Minibinder variants against human ALKBH3

The target was the Fe2OG dioxygenase domain of human alpha-ketoglutarate-dependent dioxygenase alkB homolog 3.

Target sequence: TFNSLLCNLYRNEKDSVDWHSDDEPSLGRCPIIASLSFGATRTFEMRKKPPPEENGDYTYVERVKIPLDHGTLLIMEGATQADWQHRVPKEYHSREPRVNLTFRTVY

Starting binder sequence: QEGKVFFEFRDDKQGSEIILRIVEVYEENGEERVRIEVSYNGRVIQIIDIPAKKAEENIKIIVPE

Computed backbone of the complex, before any changes:
């Protein structure tokens, strides 16, 4: 059961969210996050957090790129927010608007 | 503000429509609550029911930069 909604409107290719994790304490451990995308396709990128001994060096970390097409449901759960960052970068080519609905449970 | 649509997104090419609407404001045990309906092409896909005092915090519309 979700009790929060974040609606992100990407008006064009220049609207973006930078690298982050949804790791606020109010989301609890191992939050389940449901993301629904509508409109233009945007690339969703994920990168693995480096071990602490590597002092935040992202040079060699595992990376994933996922095109989020209209109608895509993406679910993140388990250790995803603890172990990975994600972003929606700016894109070179013109993009029509996109809306993403993110559902979470806040404790 | 029952009935208020506070966000609408339409993709004319695909005929797709997203509506965020306050469908009920009510009181339970002395606490005001709000029910928010998320619709895709007229079909309800999610309901969020929360204390009204949490609405600003828990429901956000953002234009990322």
């Amino acid at each position: 059961t979700f009790n929060s909604l974040l609606c992100n409107l990407y008006r064009n290719e220049k609207d973006s969210v930078d690298w982050h994790s949804d790791d606020e304490p109010s989301l609890g451990r191992c939050p389940i996050i449901a993301s629904l995308s509508f409109g233009a396709t945007r690339t969703f990128e994920m990168r693995k957090k480096p071990p602490p001994e590597e002092n935040g060096d992202y040079t060699y970390v595992e990376r994933v790129k996922i095109p989020l097409d209209h109608g895509t449901l993406l679910i993140m759960e388990g250790a995803t927010q603890a172990d990975w960052q994600h972003r929606v970068p700016k894109e070179y080519h013109s993009r029509e608007p996109r809306v993403n609905l993110t559902f979470r449970t806040v404790y | 503000q029952e009935g208020k649509v506070f966000f609408e997104f339409r993709d004319d090419k695909q005929g797709s429509e997203i509506i965020l609407r306050i469908v009920e404001v009510y009181e339970e045990n002395g606490e005001e609550r709000v029910r928010i309906e998320v619709s895709y092409n007229g079909r309800v896909i999610q309901i969020i029911d929360i204390p009204a005092k949490k609405a600003e915090e828990n429901i956000k519309i953002i234009v990322p930069e």

All structures and binding outcomes here were predicted by computation, and none was measured.

In the binder's Pro64 to Leu variant, the predicted interaction with the target was weakened. This loop proline had rested against target Asn8, Tyr10 and Val17. Leucine kept those contacts, reached target Asp15 and made backbone hydrogen bonds to Leu9 and Arg11, while binder Ser16 lost its hydrogen bond to target His70. Proline's ring restrains the backbone, which may have mattered more than the added contacts. The starting design was kept.

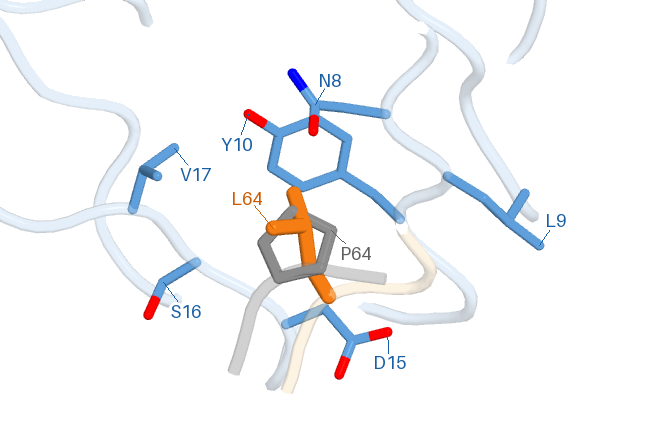
Binder Pro64 to Leu, with the old side chain gray, the new one orange and target residues including Asn8, Tyr10 and Val17 blue. Throughout, dashed lines are the polar contacts of just the one model drawn; a bond that most other predictions lack is treated as absent in the text.

What Ile18 to Val, Gln46 to Glu and Ile50 to Met did to predicted binding was weaken it greatly. Binder Ile18, in strand 2, had touched target Phe38, while Gln46 and Ile50, in strand 4, had met target Phe103 and Asn3, respectively. The variant could not be placed reliably on the target. A shorter side chain or a new charge beside the aromatic rings could have been costly, but no mutation could be singled out, and none was kept.

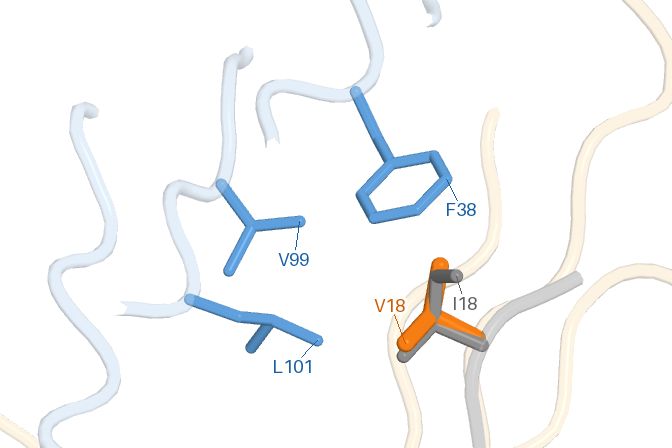
Binder Ile18 to Val, shown with target Phe38, Val99 and Leu101.

When Asn58 to Leu, Pro64 to Leu and Glu65 to Gln were modeled together, the complex was strongly destabilized. In the binder's helix, Asn58 had touched target Ser4 and hydrogen bonded to the backbone of Asn3, which a leucine side chain cannot do. That loss may have compounded the cost of replacing Pro64, although the new pose was too uncertain to tell. The starting design remained the best so far.

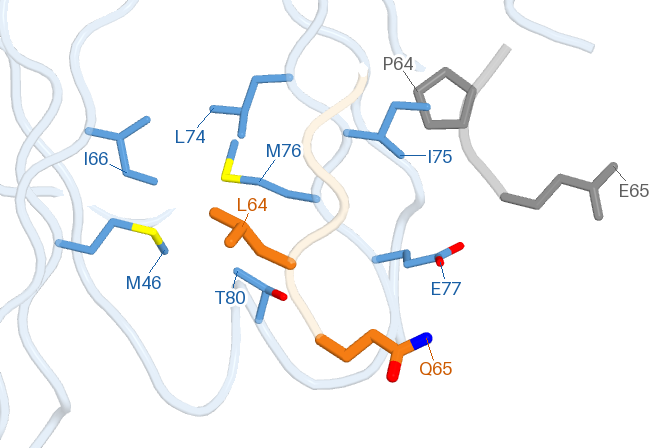
Binder Pro64 to Leu and Glu65 to Gln, with the old binder laid onto the new pose near target Leu74, Ile75, Met76 and Glu77.

In the variant combining Ile61 to Val, Ile62 to Gln and Glu65 to Gln, the predicted interaction was strengthened. In binder strand 5, Val61 still touched target Cys7, and Gln62 kept the backbone pairing with target Cys7 and Leu9 while adding a hydrogen bond to Asn8. The binder's terminal Glu65 had only grazed target Asp15, Ser16 and Lys90, whereas Gln65 formed a backbone hydrogen bond with Ser16. Removing a negative side chain near target Asp15 may have helped. All three mutations were carried forward.

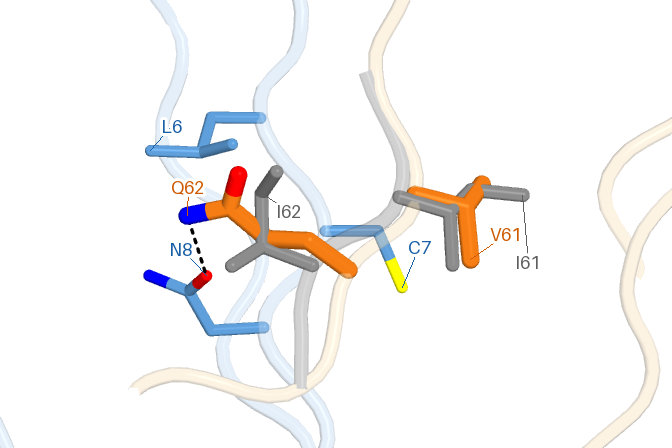
Binder Ile62 to Gln and Ile61 to Val beside target Leu6, Cys7 and Asn8.

Returning Gln62 to Ile left predicted binding about as it was. Isoleucine gave up the hydrogen bond to target Asn8 but still lay against Leu6 and Asn8, with the backbone pairing intact. That bond therefore seemed dispensable, and the preceding gain more likely came from binder Val61, Gln65 or both. Gln62 stayed in the design.

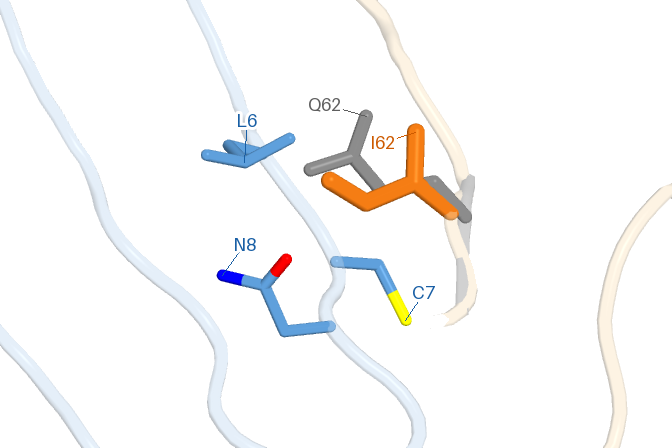
Binder Gln62 to Ile beside target Leu6, Cys7 and Asn8.

When Val38 to Leu was modeled, the stability of the complex was essentially unaffected. From binder strand 3, valine had contacted target Phe103, and the longer leucine reached Leu101 as well. Among other shifts, binder Leu20 lost contact with target Cys7. This hydrophobic patch appeared to accept either aliphatic side chain, and Val38 was retained.

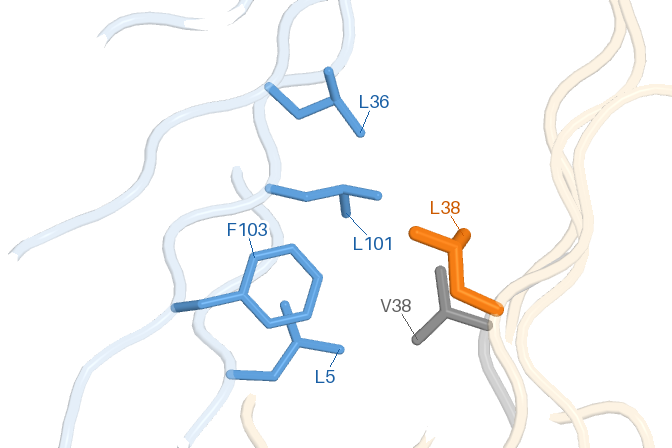
Binder Val38 to Leu among target Leu5, Leu36, Leu101 and Phe103.

In the Gln14 to Leu, Leu20 to Phe and Gln46 to Tyr variant, the predicted interaction was much weaker. Binder loop residue 14 moved from target His70 to Gly39. Phe20, in binder strand 2, added target Leu101 to its contacts with Leu5 and Cys7, and binder Tyr46 hydrogen bonded to the backbone of target Phe2. However, binder Phe7 lost target Val99, and binder Phe9 lost target Phe38 and Gly39. The bulky rings may have shifted how the sheet sat, though neither was tested alone. The variant was set aside.

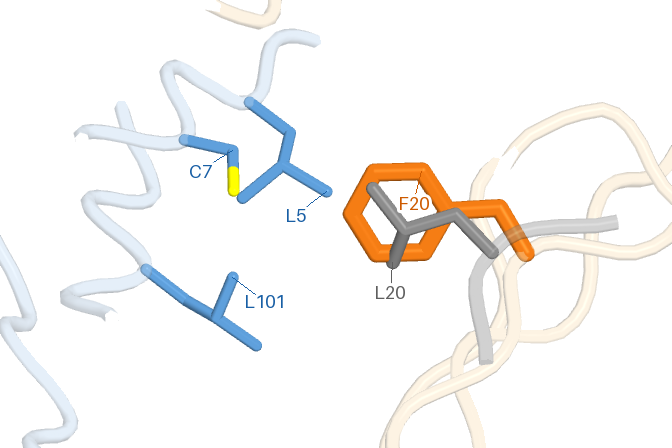
Binder Leu20 to Phe with target Leu5, Cys7 and Leu101.

What Ile48 to Leu did to predicted binding was weaken it sharply. In binder strand 4, isoleucine had lain against target Asn3, Leu5 and Phe103. Leucine kept Phe103 but exchanged the others for target Phe2. Farther off, binder Phe7 lost target Cys7 and Val99, and binder Phe9 lost target Phe38. Simply moving a side-chain branch seemed to disturb the hydrophobic fit in this sequence context. The best design so far was unchanged.

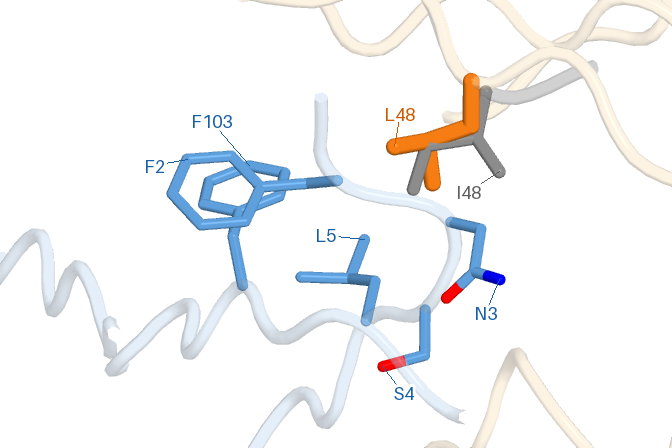
Binder Ile48 to Leu near target Phe2, Asn3, Leu5 and Phe103.

When Leu20 to Val, Ile48 to Leu and Ile50 to Met were modeled together, the complex was slightly stabilized. This time binder Leu48 reached target Leu5 along with Phe2 and Phe103. The binder's smaller Val20 kept target Leu5 but released Cys7, and Met50 preserved the contact with target Asn3. Binder Ile18 gained target Val99, and binder Lys13 formed a salt bridge with target Glu96. That bridge had also appeared with Leu48 alone, so a likelier explanation was that Val20, Met50 or both let the leucine fit. This became the best design so far.

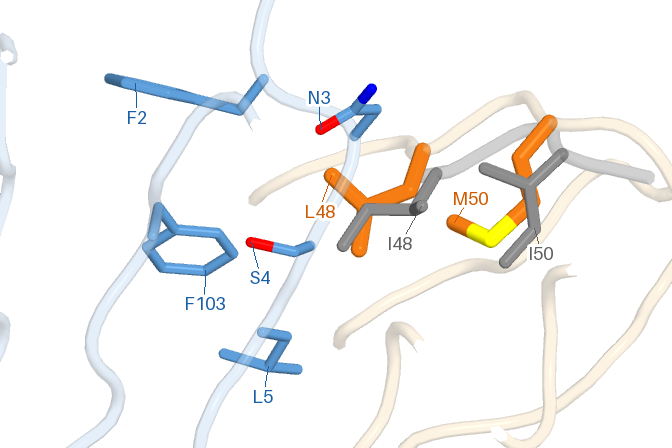
Binder Ile48 to Leu and Ile50 to Met near target Phe2, Asn3, Leu5 and Phe103.

In the Val38 to Ser, Leu48 to Gln and Gln62 to His variant, the predicted interaction was weakened. Binder Ser38 only brushed target Phe103, where valine had sat snugly. Binder Gln48 hydrogen bonded to the backbone of target Phe2 and Ser4 but lost Leu5, and binder His62 kept the strand pairing but lost target Asn8. Polar groups were probably poor substitutes on the hydrophobic patch, though the individual effects were not separated. None was adopted.

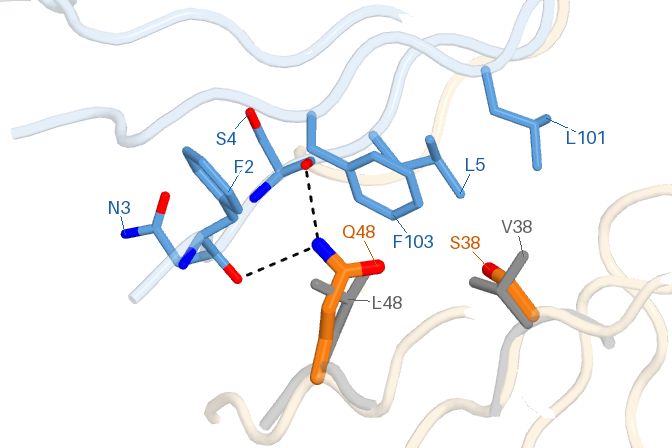
Binder Leu48 to Gln and Val38 to Ser with target Phe2, Ser4, Leu5 and Phe103.

Changing Phe9 to Tyr left predicted binding much the same. The ring, in binder strand 1, stayed against target Leu9 and Val99 but no longer met Pro97. The added hydroxyl seemed to be tolerated without offering anything, and Phe9 was kept.

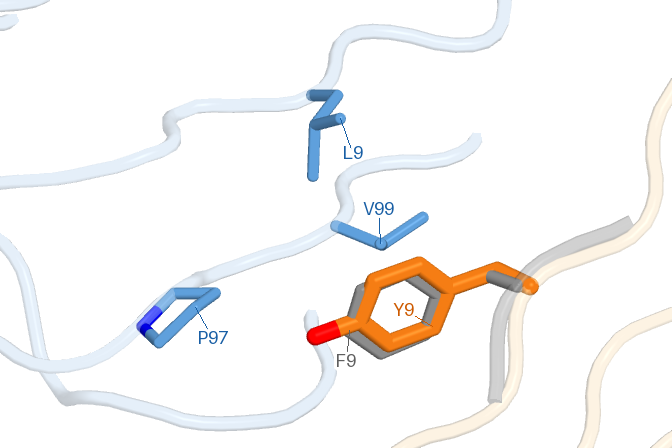
Binder Phe9 to Tyr with target Leu9, Pro97 and Val99.

When Gln14 to Arg was modeled, the complex was about as stable as before. In this binder loop, glutamine had touched target Gly39 and hydrogen bonded to the backbone of Pro97. Arginine kept Gly39 and traded the bond for contact with target His70, apparently an even exchange. Gln14 remained.

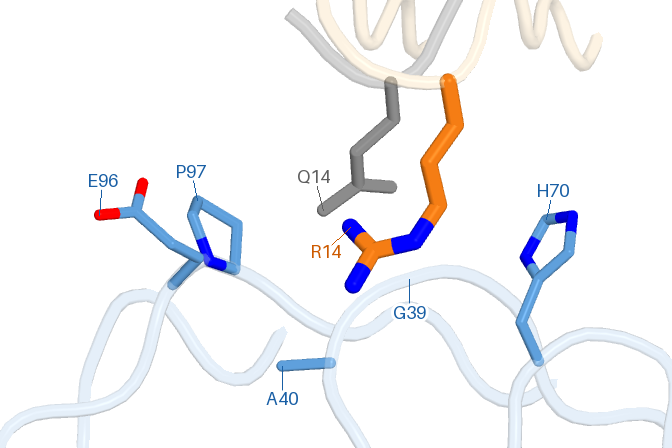
Binder Gln14 to Arg near target Gly39, His70, Glu96 and Pro97.

In the Gln14 to Lys, Ile18 to Val and Pro64 to Val variant, the predicted interaction was weaker. Binder Lys14 lacked the hydrogen bond to target Pro97, and binder Val18 held target Phe38 but fell short of Val99. Binder Val64 added contacts with target Leu9 and Asp15, yet both it and Gln65 lost their backbone bonds to target Ser16. The salt bridge to target Glu96 also disappeared. Any of these losses could have contributed, and the mutations were dropped.

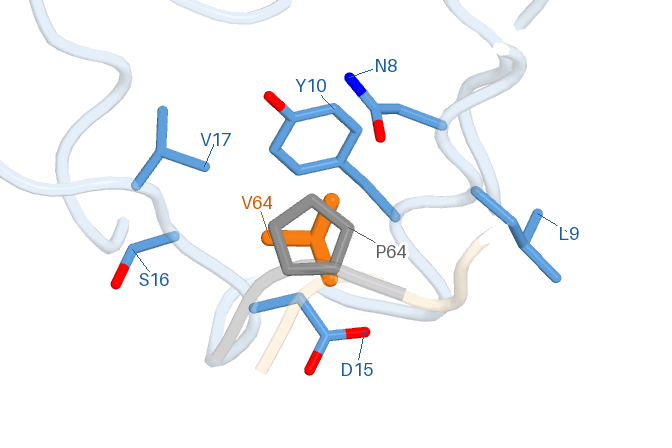
Binder Pro64 to Val with target Asn8, Leu9, Tyr10 and Ser16.

What Ser16 to Ile did to predicted binding was strengthen it slightly. In the best design so far, this serine in binder strand 2 had scarcely reached target His70. Isoleucine settled against the histidine, plausibly because it offered the ring more nonpolar surface. Nearby, binder Gln14 gained a hydrogen bond to the backbone of target Ala40, although binder Asp11 came close to the like charge of target Glu96. Ile16 was carried forward.

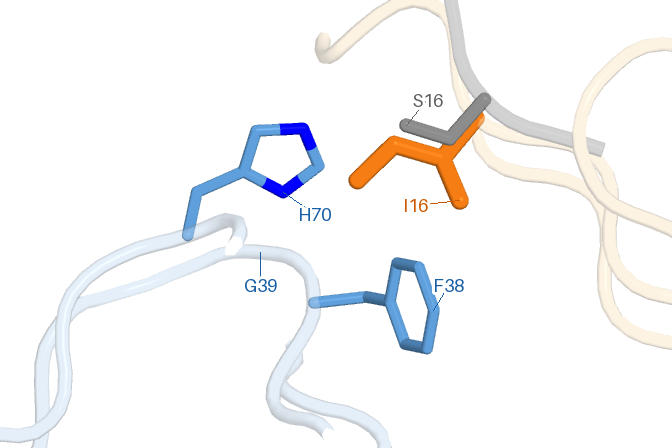
Binder Ser16 to Ile beside target Phe38, Gly39 and His70.

When Val20 to Leu, Asn29 to Asp and Pro64 to Val were modeled together, the complex was destabilized. Binder Leu20 regained target Cys7 as binder Phe7 lost it, hinting at competition for space. Binder loop residue 29 had no lasting contact with the target in either form. Binder Val64 again bonded to the backbone of target Leu9 instead of Ser16, and binder Gln65 lost its own bond to Ser16. The cost may have come from position 20, position 64 or both. The variant was not kept.

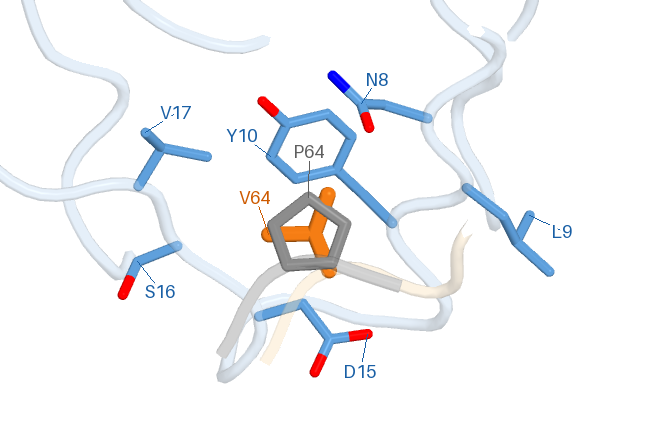
Binder Pro64 to Val among target Leu9, Asp15, Ser16 and Val17.

In the Asp11 to Ser, Ile18 to Tyr and Gln46 to Trp variant, the predicted interaction was greatly weakened. Serine removed a negative charge in binder strand 1 near target Glu96, while large rings replaced the side chains facing target Phe38, Val99 and Phe103. Crowding was a plausible cause, but no dependable pose emerged to show it. These mutations were discarded.

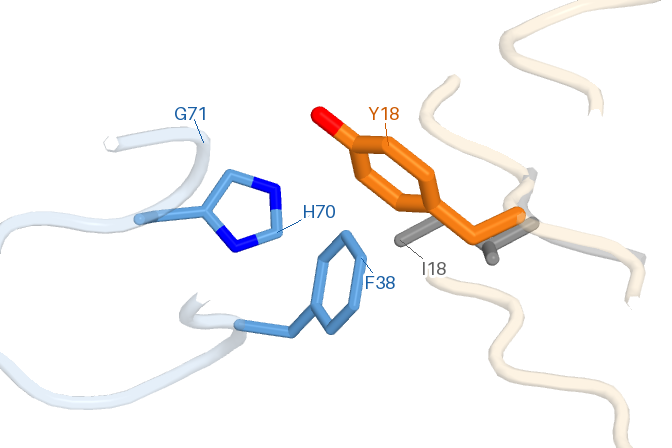
Binder Ile18 to Tyr, with the old binder laid onto the new pose near target Phe38, His70 and Gly71.

The best design overall carried Ser16 to Ile, Leu20 to Val, Ile48 to Leu, Ile50 to Met, Ile61 to Val, Ile62 to Gln and Glu65 to Gln. Its interface was modeled with confidence, and its predicted binding was far better than that of the start.

Final binder sequence: QEGKVFFEFRDDKQGIEIIVRIVEVYEENGEERVRIEVSYNGRVIQILDMPAKKAEENIKVQVPQ

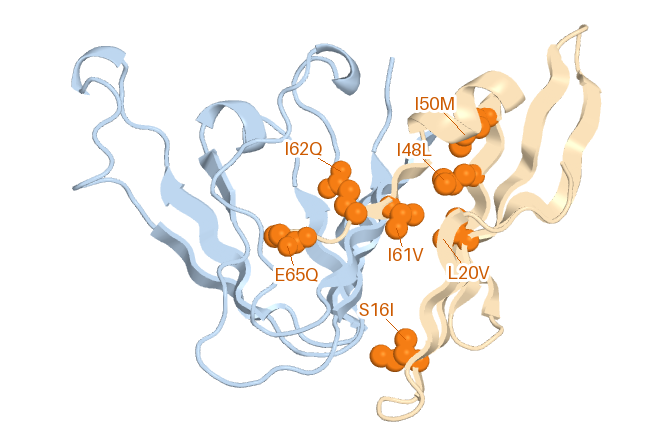
The whole final complex, with the target pale blue, the binder pale orange and side chains that differ from the start as orange spheres.

The predictions favored a binder that paired its backbone, at residues 58, 60 and 62, with target Leu5, Cys7 and Leu9, and covered the adjoining hydrophobic face. Binder Phe7 and Phe9 supplied rings around target Val99, with tyrosine also accepted at 9. Modest aliphatic side chains at binder positions 18, 20, 38 and 48 suited target Phe38, Leu5 and Phe103, and had to fit as a group, since Leu48 was favored only alongside Val20 and Met50. At the edges, the predictions preferred binder Ile16 against target His70, and binder Pro64, followed by Gln65, beside target Ser16. Binder position 14 accepted Gln or Arg, and 62 accepted Gln or Ile.

They disfavored replacing binder Pro64 and, on the evidence of combined mutations only, replacing Asn58, shortening Ile18, putting polar side chains at 38 and 48, or adding large rings at 18, 20 and 46.